Target, a BlaI/MecI/CopY family transcriptional regulator from unclassified Acutalibacter: MQEYLLSKAEEKVMIFLWEQDRPLSVLEMLEAWENVGGKSWTDNYMRAIVRSLEDKGALEFHDLDHRGSRYARRFRPTFSKREYFTYLAKRSGVKVSEMVEVEAVAMAQKGDREGMQALIHELEAIIEEYRTRGEDAR

Starting nanobody (VHH), numbered sequentially along the chain: ELQLVESGGGLVQAGGSLTVSCAASGRSISRLLLGWSRQAPGKERELVAVIDHRRKTLYADTVKGRFTISRDNAKNTLYLQMNSLKPEDTAMYYCAADDRDTVELAYWGQGTQVTVSG

Predicted starting complex, target first:
Amino acid sequence: MQEYLLSKAEEKVMIFLWEQDRPLSVLEMLEAWENVGGKSWTDNYMRAIVRSLEDKGALEFHDLDHRGSRYARRFRPTFSKREYFTYLAKRSGVKVSEMVEVEAVAMAQKGDREGMQALIHELEAIIEEYRTRGEDAR
Amino acid sequence: ELQLVESGGGLVQAGGSLTVSCAASGRSISRLLLGWSRQAPGKERELVAVIDHRRKTLYADTVKGRFTISRDNAKNTLYLQMNSLKPEDTAMYYCAADDRDTVELAYWGQGTQVTVSG
């Protein structure tokens, strides 16, 4: 996995692209970015962010957006949102258990009982799966 | 400023092979998307192949399996090896490179003529 030292603007673009879940050219990014209430970035500013992300290996060329006589590169992320934020947590020394606790506390404070039960269920399933694997390794 | 000059076009019989080259000057191509397009008389320009700086390639369906794009960053040169040529491949072939600022194909050469007879 490549090093992912992203600026705040770069991180915003990556989160946006993960949510779009398809390759986009800069023109397509600007159009969709405006639609989600994002800051009105200039064409040149978005292009600079995309160039930096490609240089870092966070974006890769996928195909071309062909409009009349113009051929614009479309980009896709080279890693998932989960991979990125797991990497940041590990780099920062934050344990997965601590992140789960923060979420559980927030759900309790909001009275989100459905969210809490879903979280518990997911954790139980994960624990059971890996306990079973550990027993089979014998 | 980036300048692109194509060469290697000519007359070839159907079924034959030909390599066209594109020499770049004024700037290194090493971080650019490069490509070949073609235009036959009376037809729209068609993008035939592209290659990025990590050597990922894309081909038009009409040439897939017959044409190979490649790059030599040390010589600042782009190539298109054309095999199993057909009369339908007759066209002016243009080299292209992206503008790193716009991330679009923006620089074009003057072209080299490829004529496939038979």

All structures and binding effects described here were computed, and none was measured.

## R100D

The change in this variant was R100D in CDR3, and the predicted effect was stabilizing for binding. R100 had rested against target R51 and formed a salt bridge with target D55, but it also lay near the positive charge of target R73. D100 only grazed R51, and binder D101 lost its backbone hydrogen bond to that residue. Relief of repulsion in this arginine-rich region probably outweighed the lost contacts. The variant became the running best.

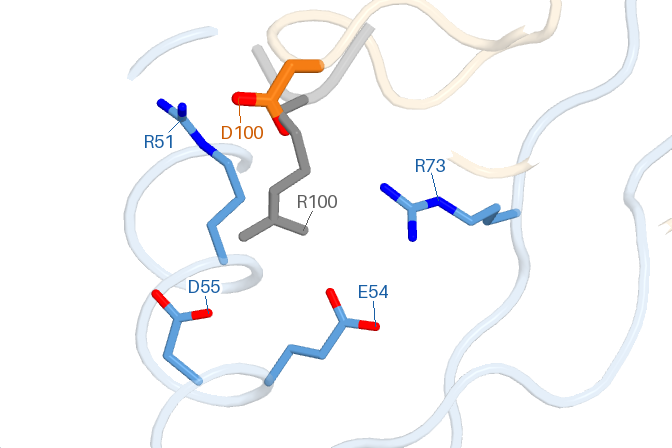
R100D beside target R51, E54, D55 and R73, with the old side chain in gray, the new one in orange and target residues in blue. These views use one predicted model apiece and draw its polar contacts as dashes; some don't hold up in repeat predictions, and the text doesn't count them.

## H53Y

The H53Y variant, altered in CDR2, seemed from the prediction to bind far less strongly than the running best. H53 had packed against target E54. With tyrosine, the binder could not be placed reliably, so the new contacts were unknown. The larger ring may have been too bulky for this spot beside the target helix.

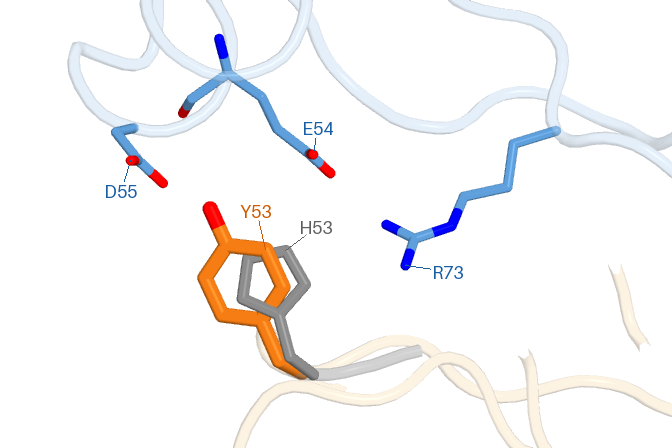
H53Y with target E54, D55 and R73.

## D98Q

In comparison to the running best, the binder carrying D98Q in CDR3 showed a large loss of predicted affinity. D98 had formed a salt bridge with target R73, and the variant gave no dependable model of the complex. Glutamine can form hydrogen bonds but is uncharged, which suggested that a negative partner for R73 mattered.

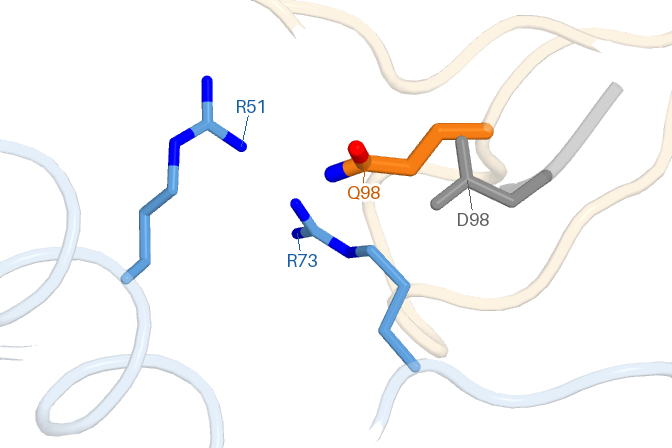
D98Q with target R51 and R73.

## R31F

The substitution R31F in CDR1 was predicted to be strongly destabilizing for binding. R31 had made a salt bridge with target D55, whereas no convincing binding arrangement emerged with phenylalanine. A nonpolar ring cannot pair with a carboxylate, and losing that pairing probably contributed.

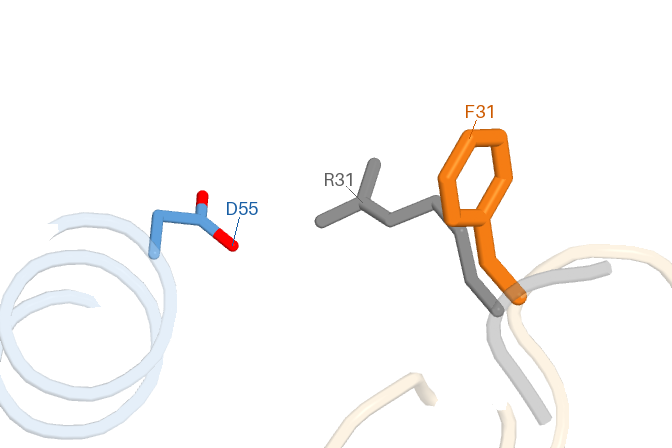
R31F with target D55.

## K56F

The K56F variant, changed in CDR2, appeared in the calculations to bind much more weakly than the running best. K56 had hydrogen-bonded to the backbone of target F61 and H62 and leaned on F61, although it sat near the like charge of target R76. The variant's position on the target was uncertain. The phenylalanine side chain has no hydrogen-bond donor, a loss that may have cost more than removing the repulsion gained.

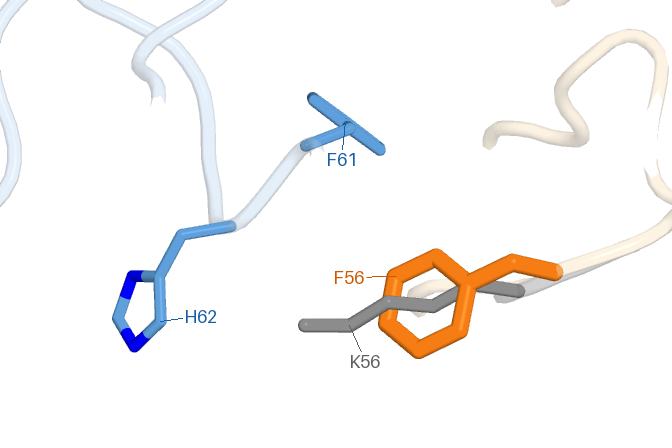
K56F with target F61 and H62.

## D98Y

Relative to the running best, the binder carrying D98Y in CDR3 lost predicted affinity. Y98 packed against target Y71 in place of the salt bridge to target R73. Binder D100 took over that bridge but came near the negative charge of target E54. Binder K56 exchanged its hydrogen bond to target H62 for a salt bridge with target E60, and binder V103 lost both its packing and its backbone hydrogen bond with R73. The rearrangement apparently compensated only in part for the missing aspartate.

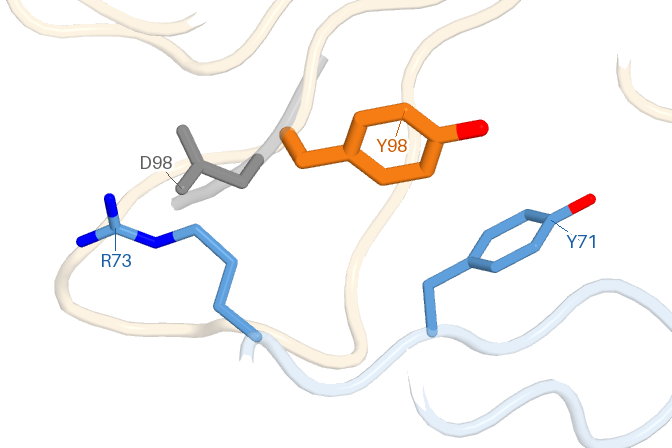
D98Y with target Y71 and R73.

## R31K

This variant introduced R31K in CDR1, and the computed effect was destabilizing for binding. Lysine kept the positive charge but lost the salt bridge to target D55 and found no lasting contact. Binder L47 and W108 gained packing against target L64 and Y71, respectively, while binder K56 lost its hydrogen bond to target H62. Together with R31F, this suggested that engaging D55 depended on arginine's longer reach and guanidinium group.

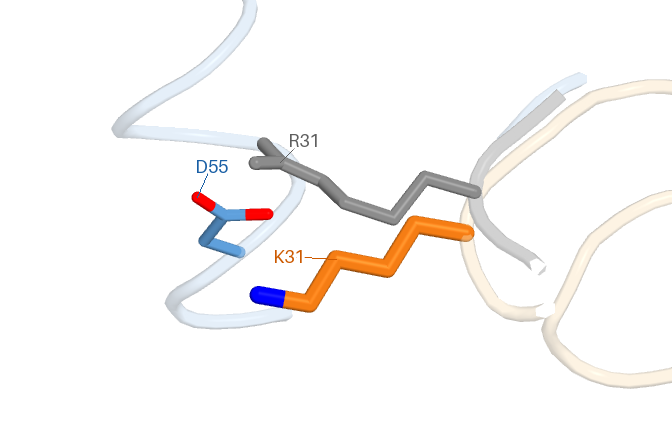
R31K with target D55.

## V103F

The V103F variant, altered in CDR3, was predicted to bind more strongly than the running best. V103 had packed against target R73 and shared a backbone hydrogen bond with it. F103 kept both and also reached target V26, R47, V50, R51 and F75. The ring probably filled a pocket, lined by hydrophobic residues and the aliphatic parts of arginines, that valine had left partly empty.

Elsewhere, binder R54 gained a hydrogen bond to the backbone of target D55, and the backbone of binder D100 gained one to target R51. Binder V50 lost contact with target L64, and binder K56 lost its hydrogen bond to target H62. V103F joined R100D in the running best.

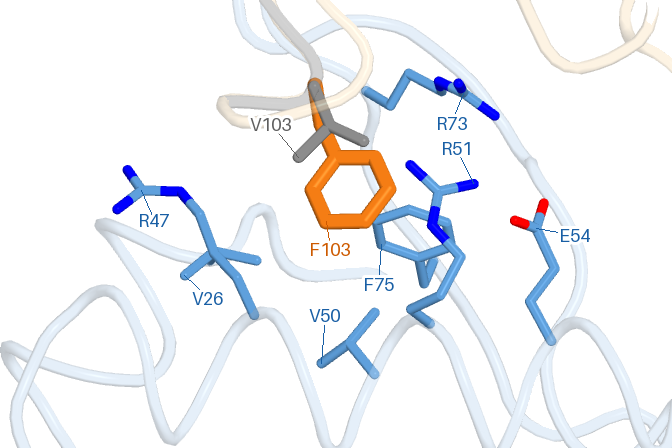
V103F with target V26, R47, V50, R51, R73 and F75.

## F103D

Compared with the running best, the binder carrying F103D showed a large drop in predicted affinity. D103 kept the backbone hydrogen bond to target R73 and formed salt bridges with target R47 and R73, but of the ring's broad packing only the contact with R47 remained. Binder E104 gained packing against target Y71. Charge pairing appeared to be a poor replacement for nonpolar bulk here, perhaps because burying a carboxylate strips away its bound water.

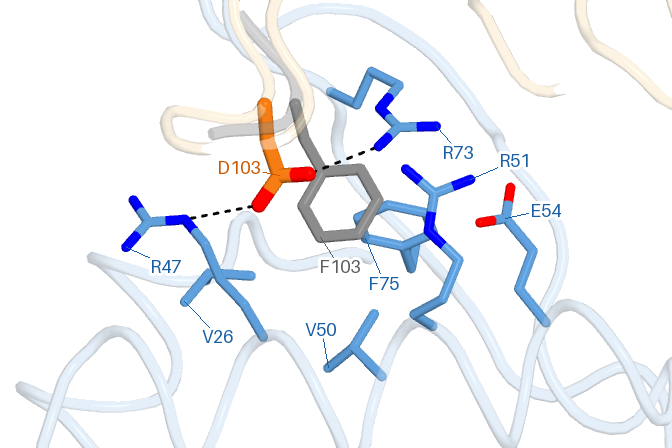
F103D with target V26, R47, V50, R51, R73 and F75.

## L58Y

The change L58Y in CDR2 was computed to be strongly destabilizing for binding. L58 had lain against target F61 and D63, whereas Y58 retained only D63. The rigid, flat ring probably could not fit against F61 as the branched leucine had.

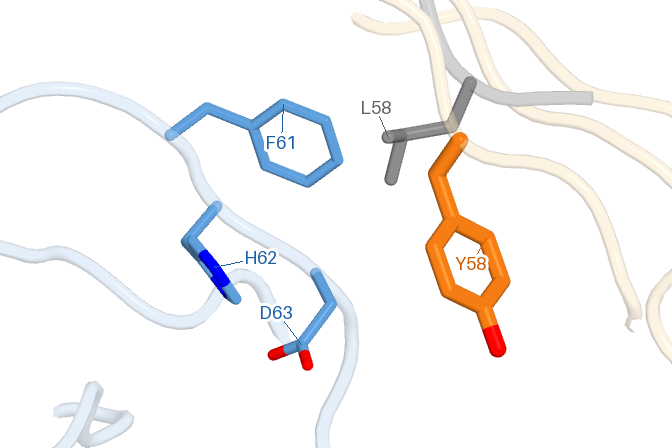
L58Y with target F61, H62 and D63.

## V50T

The V50T variant, changed in the binder's CDR2, seemed in the model to bind less strongly than the running best. Valine had packed against target F61, but threonine only brushed target F61 and L64. The two side chains are similar in shape, so placing a hydroxyl on this hydrophobic patch was the likely cost. Other shifts were mixed: binder K56 and T102 gained hydrogen bonds to target H62 and R47, respectively, some like-charge contacts disappeared, and binder R54 lost its hydrogen bond to target D55.

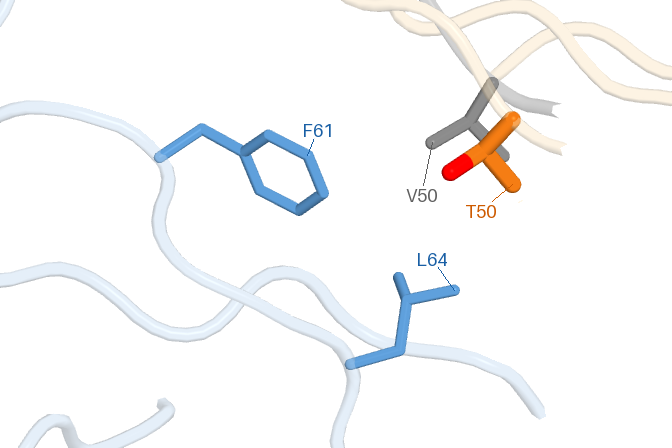
Binder V50T with target F61 and L64.

## H53N

In comparison to the running best, the binder carrying H53N in CDR2 showed a gain in predicted affinity. Histidine had simply rested on target E54, whereas asparagine hydrogen-bonded to target E54 and R73. Its compact amide can both donate and accept hydrogen bonds, which probably suited this acidic and basic pair better than either histidine or the bulkier tyrosine.

Binder R54 traded its hydrogen bond to target D55 for a salt bridge with target E54, and binder D52 no longer lay close to that negative charge. Binder V50 regained its packing against target L64, and binder K56 its hydrogen bond to target H62. H53N was carried forward.

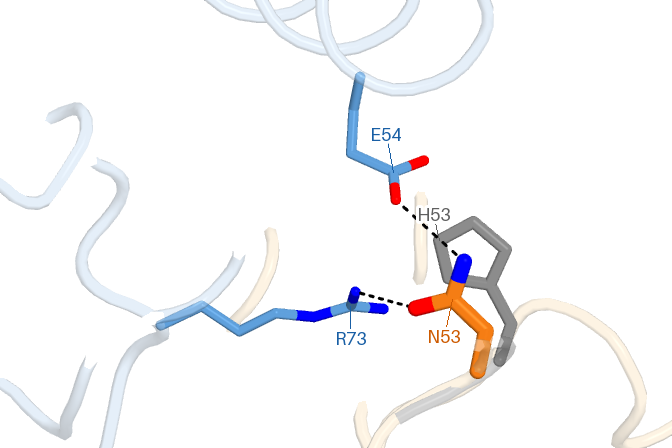
H53N with target E54 and R73.

## F103P

The substitution in this variant was F103P in CDR3, predicted to be strongly destabilizing for binding. P103 preserved the backbone hydrogen bond with target R73 but packed only against target R47, giving up the ring's packing with target V26, V50, R51, R73 and F75. Binder N53 lost its hydrogen bond and binder R54 its salt bridge to target E54, and binder T102 came away from R47. As with F103D, backbone pairing seemed insufficient without a side chain that filled the pocket.

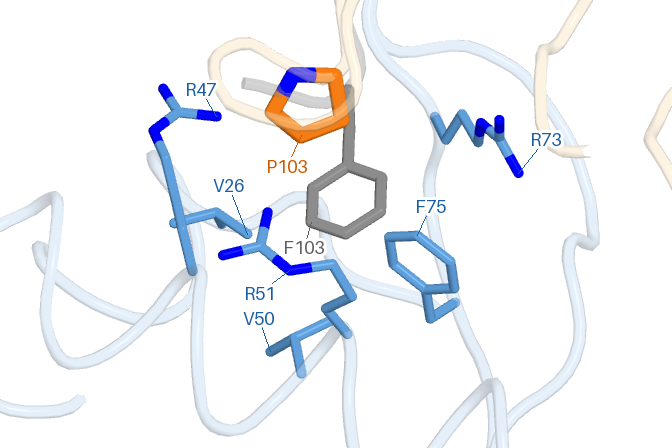
F103P with target V26, R47, V50, R51, R73 and F75.

## L105V

The L105V variant, altered in CDR3, was expected to bind about as strongly as the running best. Both residues packed against target Y71 and shared a backbone hydrogen bond with it, so leucine's extra length seemed to add little. The running best kept L105.

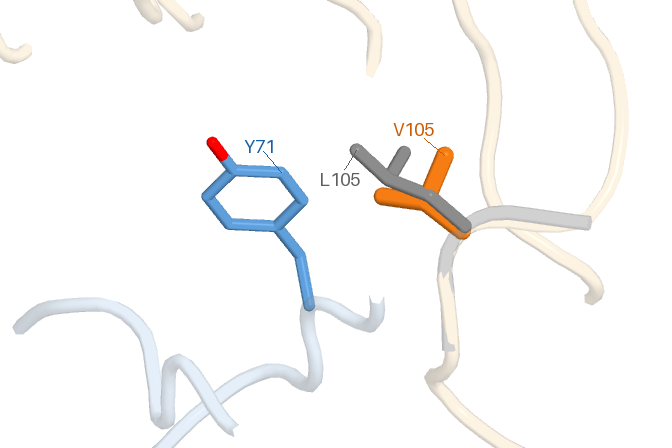
L105V with target Y71.

## L58D

Against the running best, the binder carrying L58D in CDR2 showed a large loss of computed affinity. Leucine's packing against target F61 and D63 shrank to a marginal contact with D63. Binder V50 and T102 also lost their packing against target L64 and R47, respectively. Aspartate was probably too short and polar to cover F61, a contact that L58Y had also lost.

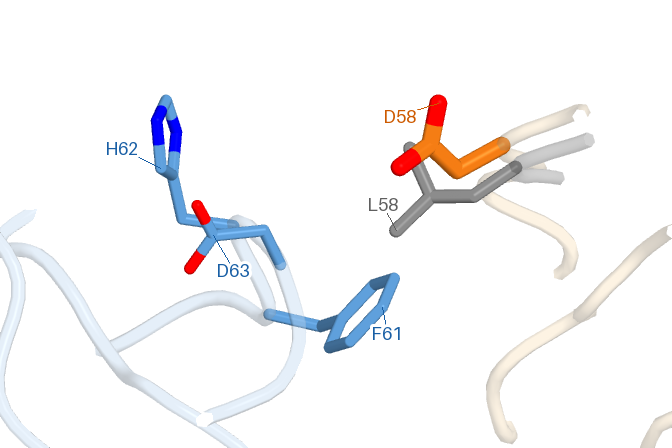
L58D with target F61, H62 and D63.

## Final design and target preferences

The best design overall combined H53N, R100D and V103F. It was predicted to bind far better than the starting nanobody, and its interface was modelled with moderate confidence.

Final sequence: ELQLVESGGGLVQAGGSLTVSCAASGRSISRLLLGWSRQAPGKERELVAVIDNRRKTLYADTVKGRFTISRDNAKNTLYLQMNSLKPEDTAMYYCAADDDDTFELAYWGQGTQVTVSG

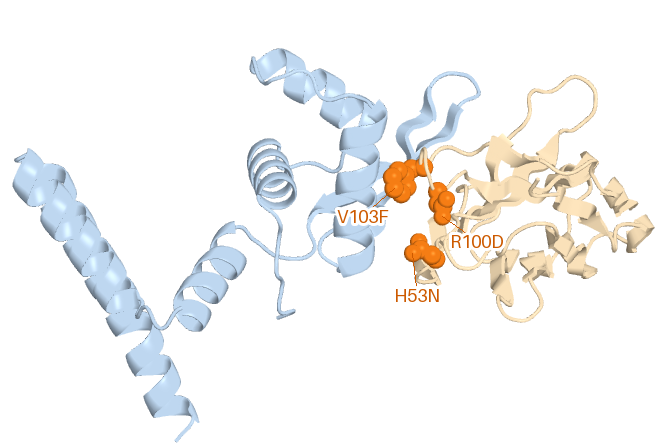
The final complex, with the target in pale blue, the binder in pale orange and the side chains from H53N, R100D and V103F as orange spheres.

In CDR3, the predictions favored a large nonpolar side chain, phenylalanine, at binder position 103, in the pocket formed by target V26, V50, R51, R73 and F75. Binder positions 103 and 105 paired through their backbones with target R73 and Y71, and either leucine or valine served at 105. In CDR2, the predictions favored aliphatic side chains, binder V50 and L58, against the patch around target F61.

The polar preferences were specific to each site: binder R31 for target D55, binder D98 for target R73, the small amide of binder N53 for target E54 and R73, and binder K56 as a donor to the target backbone at H62. At binder position 100, near the target's arginines, aspartate was preferred to arginine despite making little contact.

The predictions argued against aromatic replacements at binder positions 31, 53, 56, 58 and 98, polar side chains at 50 and 58, and aspartate or proline at 103. They also disfavored seemingly mild substitutions, R31K and D98Q, where these removed a salt bridge.